# Exploring a minibinder against an Rrf2 family regulator

The target is an Rrf2 family transcriptional regulator from unclassified Deltaproteobacteria.

Target sequence: MKLSSRCTYAIRAMFDIAFHGNEQPIAGREIAHREDIPQRFLEQILLQLRKAELVISRRGPAGGYLLAREADEITFFDIVDAIDGLIEMDDLPSADELDQGNEIASKQVTSLVWTDIAERIRTQMRSETLGDMVKRAEKLRVYREGAETLYYVI

Starting binder: QLRGGSGSSNKEVEMFLEMSGDLANLPNMDEDDLRDMLAIMIDFYDENSDEDNPDYMTPEQKATFVEFFEIFLERLEEVEA

Backbone model:
């Protein structure tokens, strides 16, 4: 299963705002530069994130984008759903379809594995927050651009 | 030839057009959403239609862009009515 490029960039943009924003607006051009996202493509992404009420925009010279709510309240599911409308696994076989004859047994097994994987992915996406992602980044010592880092000073 | 300023690569053009062409959310866009989208598209076109840059939009990509732009513009006119 593969996330689209637009969805991958949306996750990066949301992370950027949460991790680098420190509760201050971040200009779209700064997000685009730091995350290596084409600026006009990012602007389309941010429009969708704003419509999904995951970000808010501020006008003016000190303006930019903020999270619309706490990072701990925004799930990975929320971001992916806002961009792609989350993948329903509707094309996967139902339990009733799995009762059909011997020739479909191998297809049933692969479909059951796929269904189980898909359900685990959806569950994990709903349980992971943007705040969890920020905490992981801090544990992995991700560099914060635009902030002083004691490692580089020392 | 320098990538400074406004231009996009052909891959970036394709990503932009692919997202612009995903019209699933179009019925749910209000007037402000549509105006913002059209403004983004205008800026994209200005940056990517320079015939002197081989990384810019091909004639086929320009036709695709115009098709999507007209869809959003028509929708804005419907919402404003």
């Amino acid at each position: 299963m593969k996330l689209s490029s637009r969805c991958t960039y949306a996750i990066r943009a949301m992370f950027d705002i949460a991790f680098h924003g420190n509760e201050q607006p971040i200009a779209g051009r700064e997000i685009a530069h730091r995350e290596d996202i084409p600026q006009r493509f990012l602007e389309q992404i941010l429009l969708q994130l704003r419509k999904a009420e995951l970000v808010i925009s501020r006008r003016g010279p000190a303006g930019g984008y903020l999270l619309a709510r706490e990072a701990d309240e925004i799930t990975f599911f929320d971001i992916v759903d806002a961009i792609d409308g989350l993948i329903e696994m509707d094309d996967l076989p139902s339990a009733d379809e799995l009762d059909q004859g011997n020739e479909i047994a191998s297809k049933q097994v692969t479909s059951l594995v796929w269904t189980d994987i898909a359900e685990r992915i959806r569950t994990q996406m709903r349980s992971e927050t943007l705040g969890d992602m920020v905490k992981r980044a801090e544990k992995l010592r991700v560099y914060r651009e635009g902030a002083e880092t004691l490692y580089y000073v020392i | 030839q320098l990538r400074g300023g406004s231009g996009s690569s052909n891959k970036e053009v394709e990503m932009f057009l692919e997202m612009s062409g995903d019209l699933a959310n179009l019925p749910n866009m209000d007037e402000d959403d549509l105006r913002d989208m059209l403004a983004i598209m205008i800026d994209f076109y200005d940056e990517n239609s320079d015939e002197d840059n081989p990384d810019y939009m091909t004639p086929e990509q320009k036709a695709t862009f115009v098709e999507f732009f007209e869809i959003f513009l028509e929708r804005l006119e419907e919402v404003e009515a």

All structures and outcomes here come from computation, and none has been measured in the laboratory.

## 1. D22Q

Problem: What happens when D22Q puts a neutral amide in place of an acid in the binder's first helix?

Solution: The design scores far below the start. Asp22 forms a salt bridge with target Arg6, whereas with glutamine no reliable complex is predicted. Losing the negative charge is a likely cause.

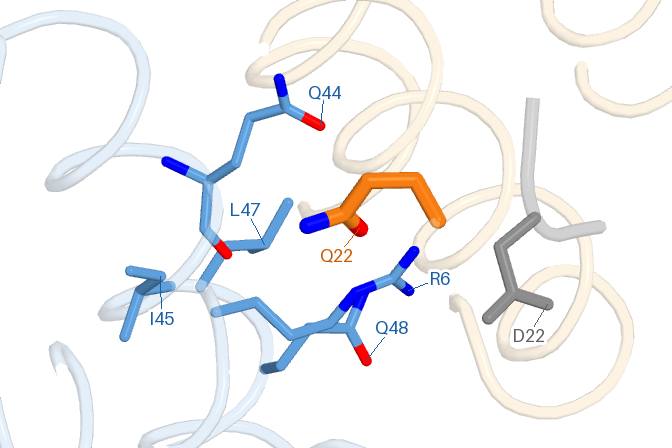
D22Q laid onto the earlier pose, with the old side chain gray, the new one orange, and target residues including Arg6, Gln44 and Gln48 blue. Here and below, any dashes link polar atoms that lie close in one sampled model; the text goes by what most predictions agree on, which may be fewer bonds.

## 2. D22A

Problem: How does a small side chain fare at the same position, with D22A?

Solution: It also scores far below the start, and the binder's placement becomes uncertain. Alanine and glutamine differ in size, but neither can balance the charge of target Arg6, which suggests that the acid matters.

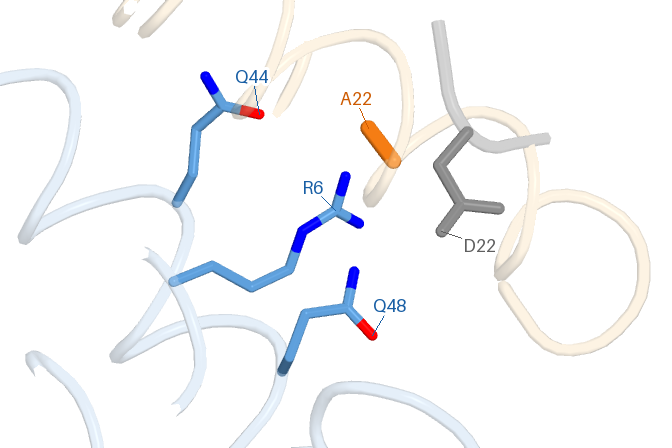
D22A laid onto the earlier pose, near target Arg6, Gln44 and Gln48.

## 3. M15E

Problem: What does M15E, a new acid in the first helix, do?

Solution: This design scores far below the start. Met15 rests against target Tyr9, Pro38 and Phe41, while glutamate yields no dependable pose. These rings probably offer a charged group little in return for shedding its water.

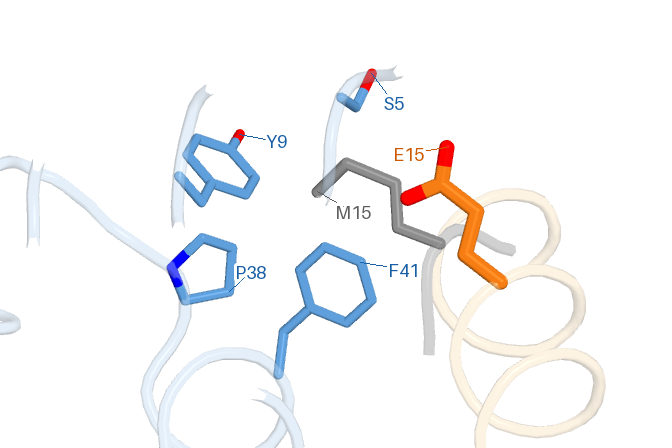
M15E with target Ser5, Tyr9, Pro38 and Phe41.

## 4. I40Y

Problem: I40Y brings an aromatic ring into the binder's second helix. What follows?

Solution: The result scores far below the start. Ile40 lies against target Glu43, and with tyrosine the complex cannot be modelled confidently. The ring may be a poor fit for a space that suits a compact, nonpolar side chain.

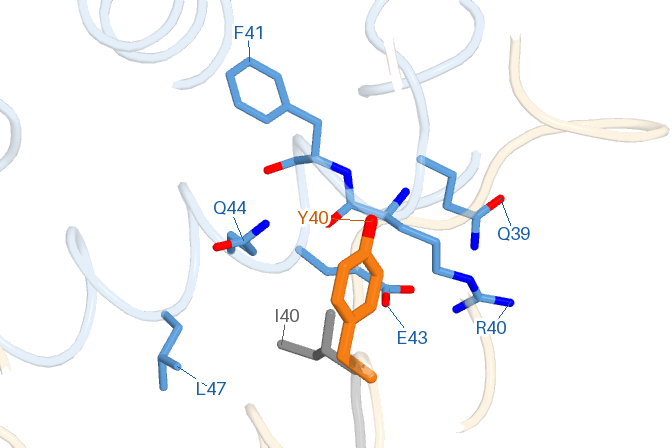
I40Y laid onto the earlier pose, near target Arg40, Glu43 and Gln44.

## 5. F44Y

Problem: How much does one added hydroxyl matter, with F44Y in the second helix?

Solution: A great deal, as the design scores far below the start. Phe44 leans on target Arg40, but tyrosine leaves the docking uncertain. That contact alone does not explain so large an effect.

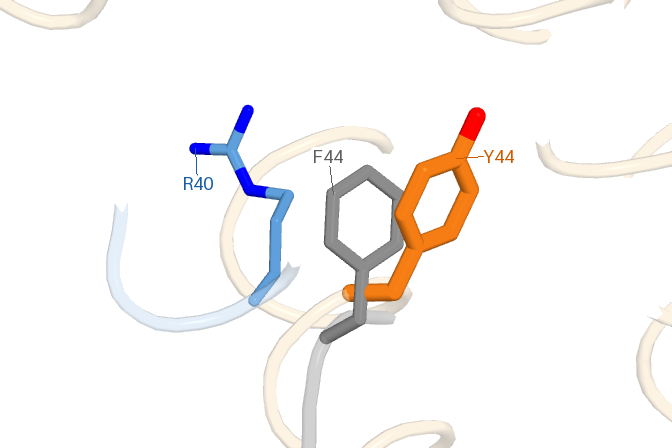
F44Y beside target Arg40.

## 6. E12R

Problem: What comes of reversing a charge in the first helix with E12R?

Solution: The design scores about level with the start, and the change is not kept. Arginine touches target Pro38 just as glutamate does, so the sign of the charge seems unimportant here.

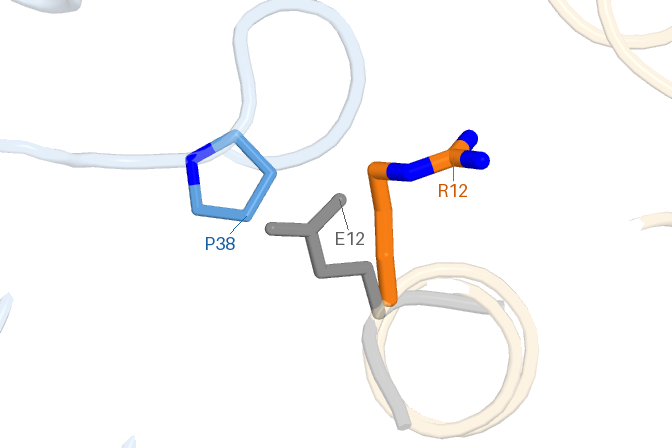
E12R beside target Pro38.

## 7. M19A

Problem: M19A shortens a side chain in the first helix. Where does this design land?

Solution: It scores below the start. Met19 reaches target Arg6, Phe41, Gln44 and Ile45. Alanine keeps the first two and adds a backbone hydrogen bond to Arg6, which apparently does not make up for the lost packing.

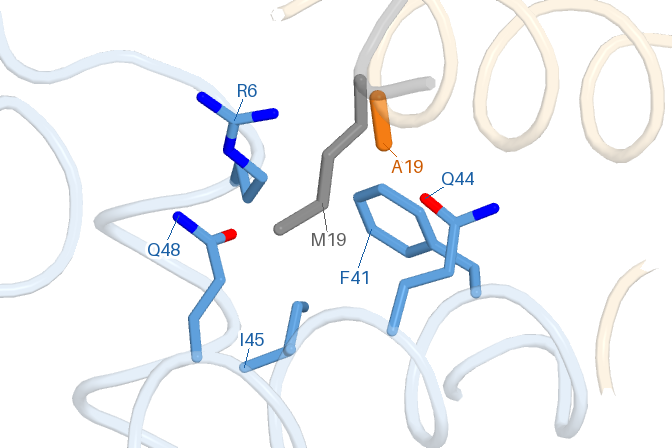
M19A among target Arg6, Phe41, Gln44 and Ile45.

## 8. D33V

Problem: What if D33V trades an acid in the second helix for a nonpolar branch?

Solution: The design scores below the start. Asp33's salt bridges to target Arg50 and Lys51 give way to packing against target Leu47. Binder Leu23 gains contact with target Gln48, but binder Ser20 and Asn28 lose backbone hydrogen bonds to the target. The charge pairs seem worth more than the new packing.

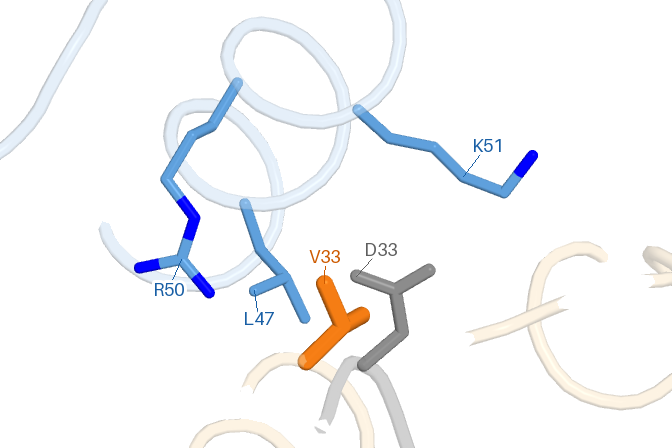
D33V with target Leu47, Arg50 and Lys51.

## 9. E12F

Problem: How does the first helix respond to an aromatic ring, with E12F?

Solution: This design scores far below the start. Glu12 touches target Pro38, whereas phenylalanine gives no trustworthy arrangement. Since arginine is tolerated, the position may prefer flexible, polar side chains, though the contacts do not show why.

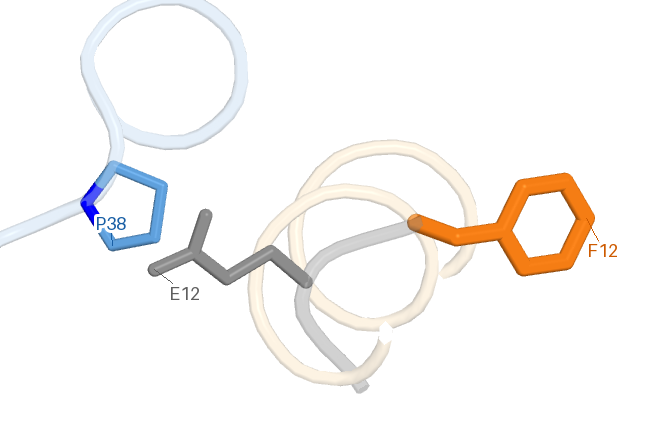
E12F laid onto the earlier pose, beside target Pro38.

## 10. L26R

Problem: L26R places a positive charge in the loop between the binder's first two helices. What is the effect?

Solution: The design scores above the start and becomes the best design so far, so later designs carry L26R. Leu26 has no consistent target contact, and arginine only grazes target Gln48, Ala82 and Ile83. The benefit may be indirect: binder Leu23 now settles against target Gln44 and Gln48, although binder Ser20 loses its backbone hydrogen bond to Gln44.

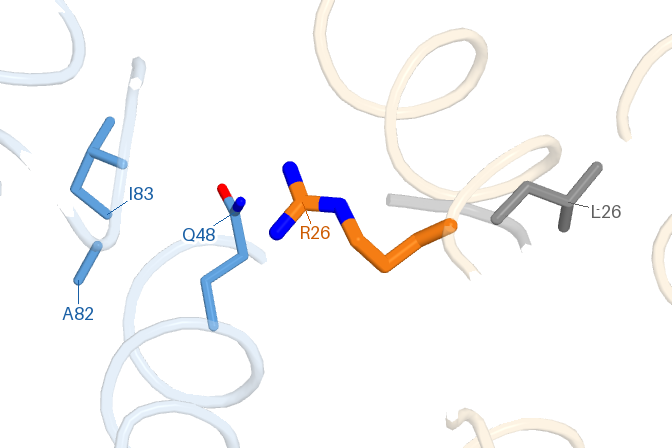
L26R near target Gln48, Ala82 and Ile83.

## 11. D43R

Problem: What does the charge reversal D43R do in the second helix?

Solution: It scores far below the best design so far. Asp43 pairs with target Arg40, while arginine pairs with target Glu43 instead. Contacts also shift elsewhere: binder Leu23 gains target Leu47, but binder Met19 leaves target Phe41 and binder Phe16 loses its backbone hydrogen bond to target Gln44. Switching partners appears to disturb the first helix's fit.

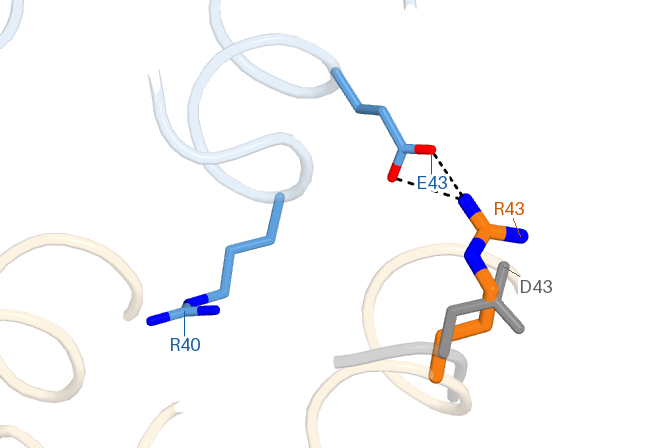
D43R with target Arg40 and Glu43.

## 12. M37Q

Problem: M37Q makes a second-helix side chain polar at similar length. How does it compare?

Solution: The design scores far below the best design so far. Met37 nestles against target Gln44 and Leu47, and glutamine produces no convincing complex. An amide is probably a poor partner for the leucine.

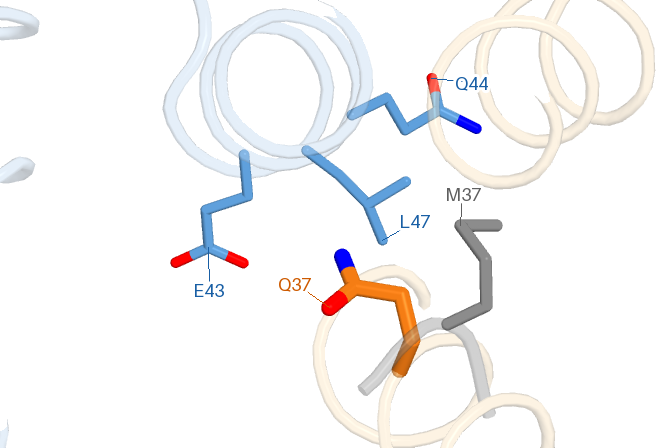
M37Q laid onto the earlier pose, near target Glu43, Gln44 and Leu47.

## 13. I40E

Problem: And if I40E adds an acid to the second helix?

Solution: This scores far below the best design so far, with no reliable pose. Isoleucine contacts target Glu43, which would plausibly repel a glutamate. Together with I40Y, this suggests a preference for a compact, nonpolar residue.

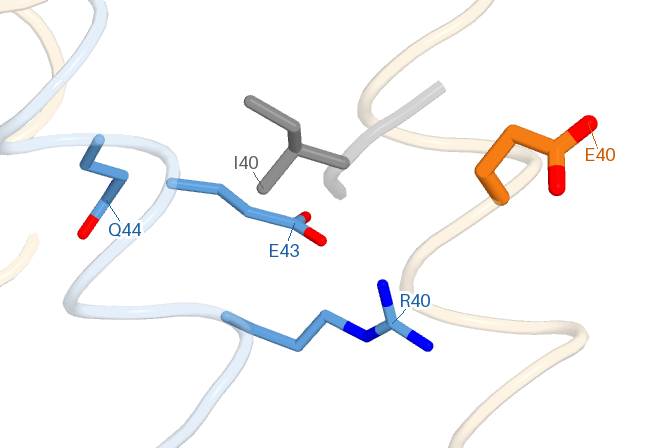
I40E laid onto the earlier pose, near target Arg40, Glu43 and Gln44.

## 14. N28A

Problem: What happens when N28A removes an amide from the binder's loop?

Solution: The design scores far below the best design so far. Alanine retains the backbone hydrogen bond to target Lys51. Binder Arg26 gains a hydrogen bond to the backbone of target Ala82, while binder Leu23 leaves target Gln44. These modest shifts do not clearly account for the drop.

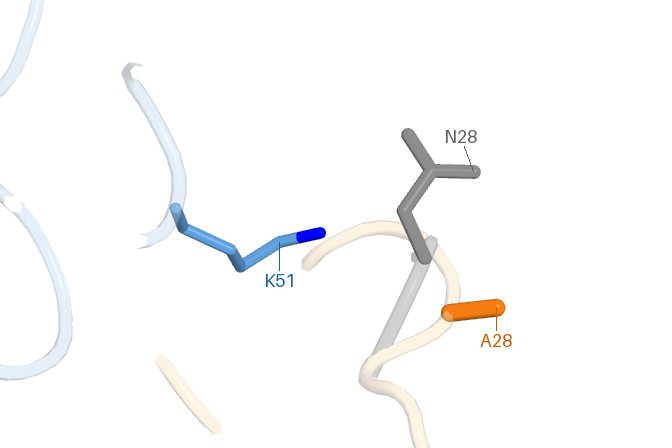
N28A beside target Lys51.

## 15. D33T

Problem: How does a small, polar side chain fare in the second helix, with D33T?

Solution: It scores below the best design so far. Like valine, threonine meets target Leu47 and gives up the salt bridges to target Arg50 and Lys51. Binder Leu23 also loses target Gln44. Polarity without charge seems insufficient here.

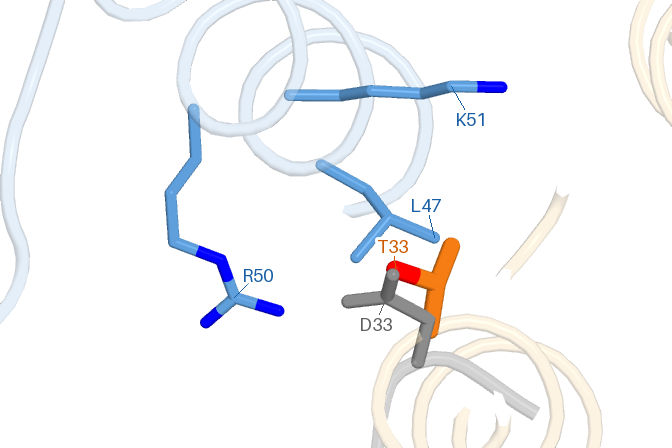
D33T with target Leu47, Arg50 and Lys51.

## 16. S20H

Problem: S20H puts an imidazole ring in the first helix. What results?

Solution: The design scores far below the best design so far. Ser20 hydrogen-bonds to target Gln44, whereas histidine leaves the binding mode unresolved. The ring may be too large for this spot.

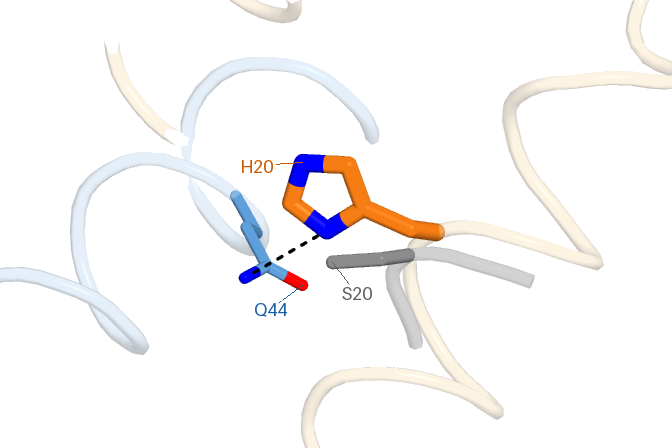
S20H beside target Gln44.

## 17. S20T

Problem: What about S20T, which keeps the hydroxyl and adds a methyl group?

Solution: This too scores far below the best design so far. Threonine preserves the hydrogen bond to target Gln44, but binder Phe16 loses its backbone bond to that residue. As with histidine, extra bulk may upset a close fit.

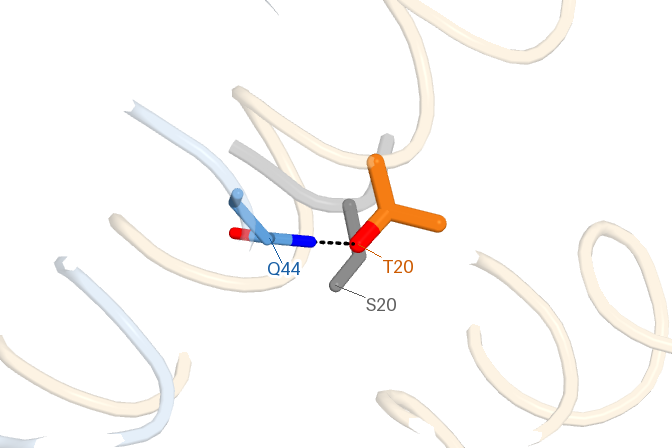
S20T beside target Gln44.

## 18. N28D

Problem: What happens when N28D turns the loop's amide into an acid?

Solution: The design scores above the best design so far, and the change is kept. The backbone hydrogen bond to target Lys51 persists. Binder Arg26 now rests on that lysine and binder Met29 on target Leu47, while binder Met19 loses a contact with target Gln48. Unlike alanine, aspartate keeps asparagine's shape, and its charge may suit the nearby lysine.

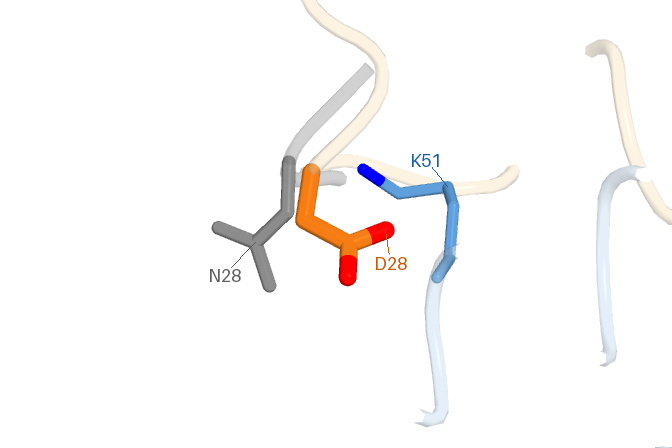
N28D beside target Lys51.

## The overall best design

The best design carries L26R and N28D. It scores far above the start, and its interface is predicted with confidence.

Final binder: QLRGGSGSSNKEVEMFLEMSGDLANRPDMDEDDLRDMLAIMIDFYDENSDEDNPDYMTPEQKATFVEFFEIFLERLEEVEA

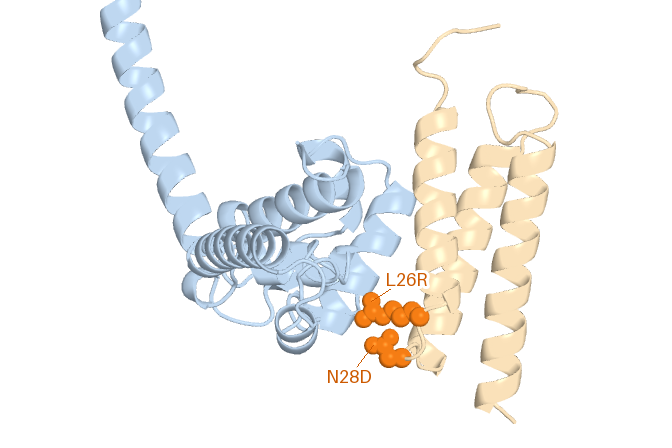
The final complex, with the target pale blue, the binder pale orange, and the L26R and N28D side chains as orange spheres.

## What this target wants from a binder

The predictions favor acids facing the target's basic residues: binder Asp22 at target Arg6, binder Asp33 at target Arg50 and Lys51, and binder Asp43 at target Arg40. They also favor nonpolar packing from the binder's Met15, Met19, Met37, Ile40 and Phe44, and a small serine at binder position 20 to hydrogen-bond with target Gln44.

The gains come in the binder's loop, where Arg26 and Asp28 seem to help neighboring residues meet the target. Binder position 12 accepts either glutamate or arginine, but not phenylalanine.

On the binder, the predictions argue against neutralizing or reversing the paired acids, making positions 15, 37, 40 or 44 more polar, trimming Met19 and enlarging Ser20.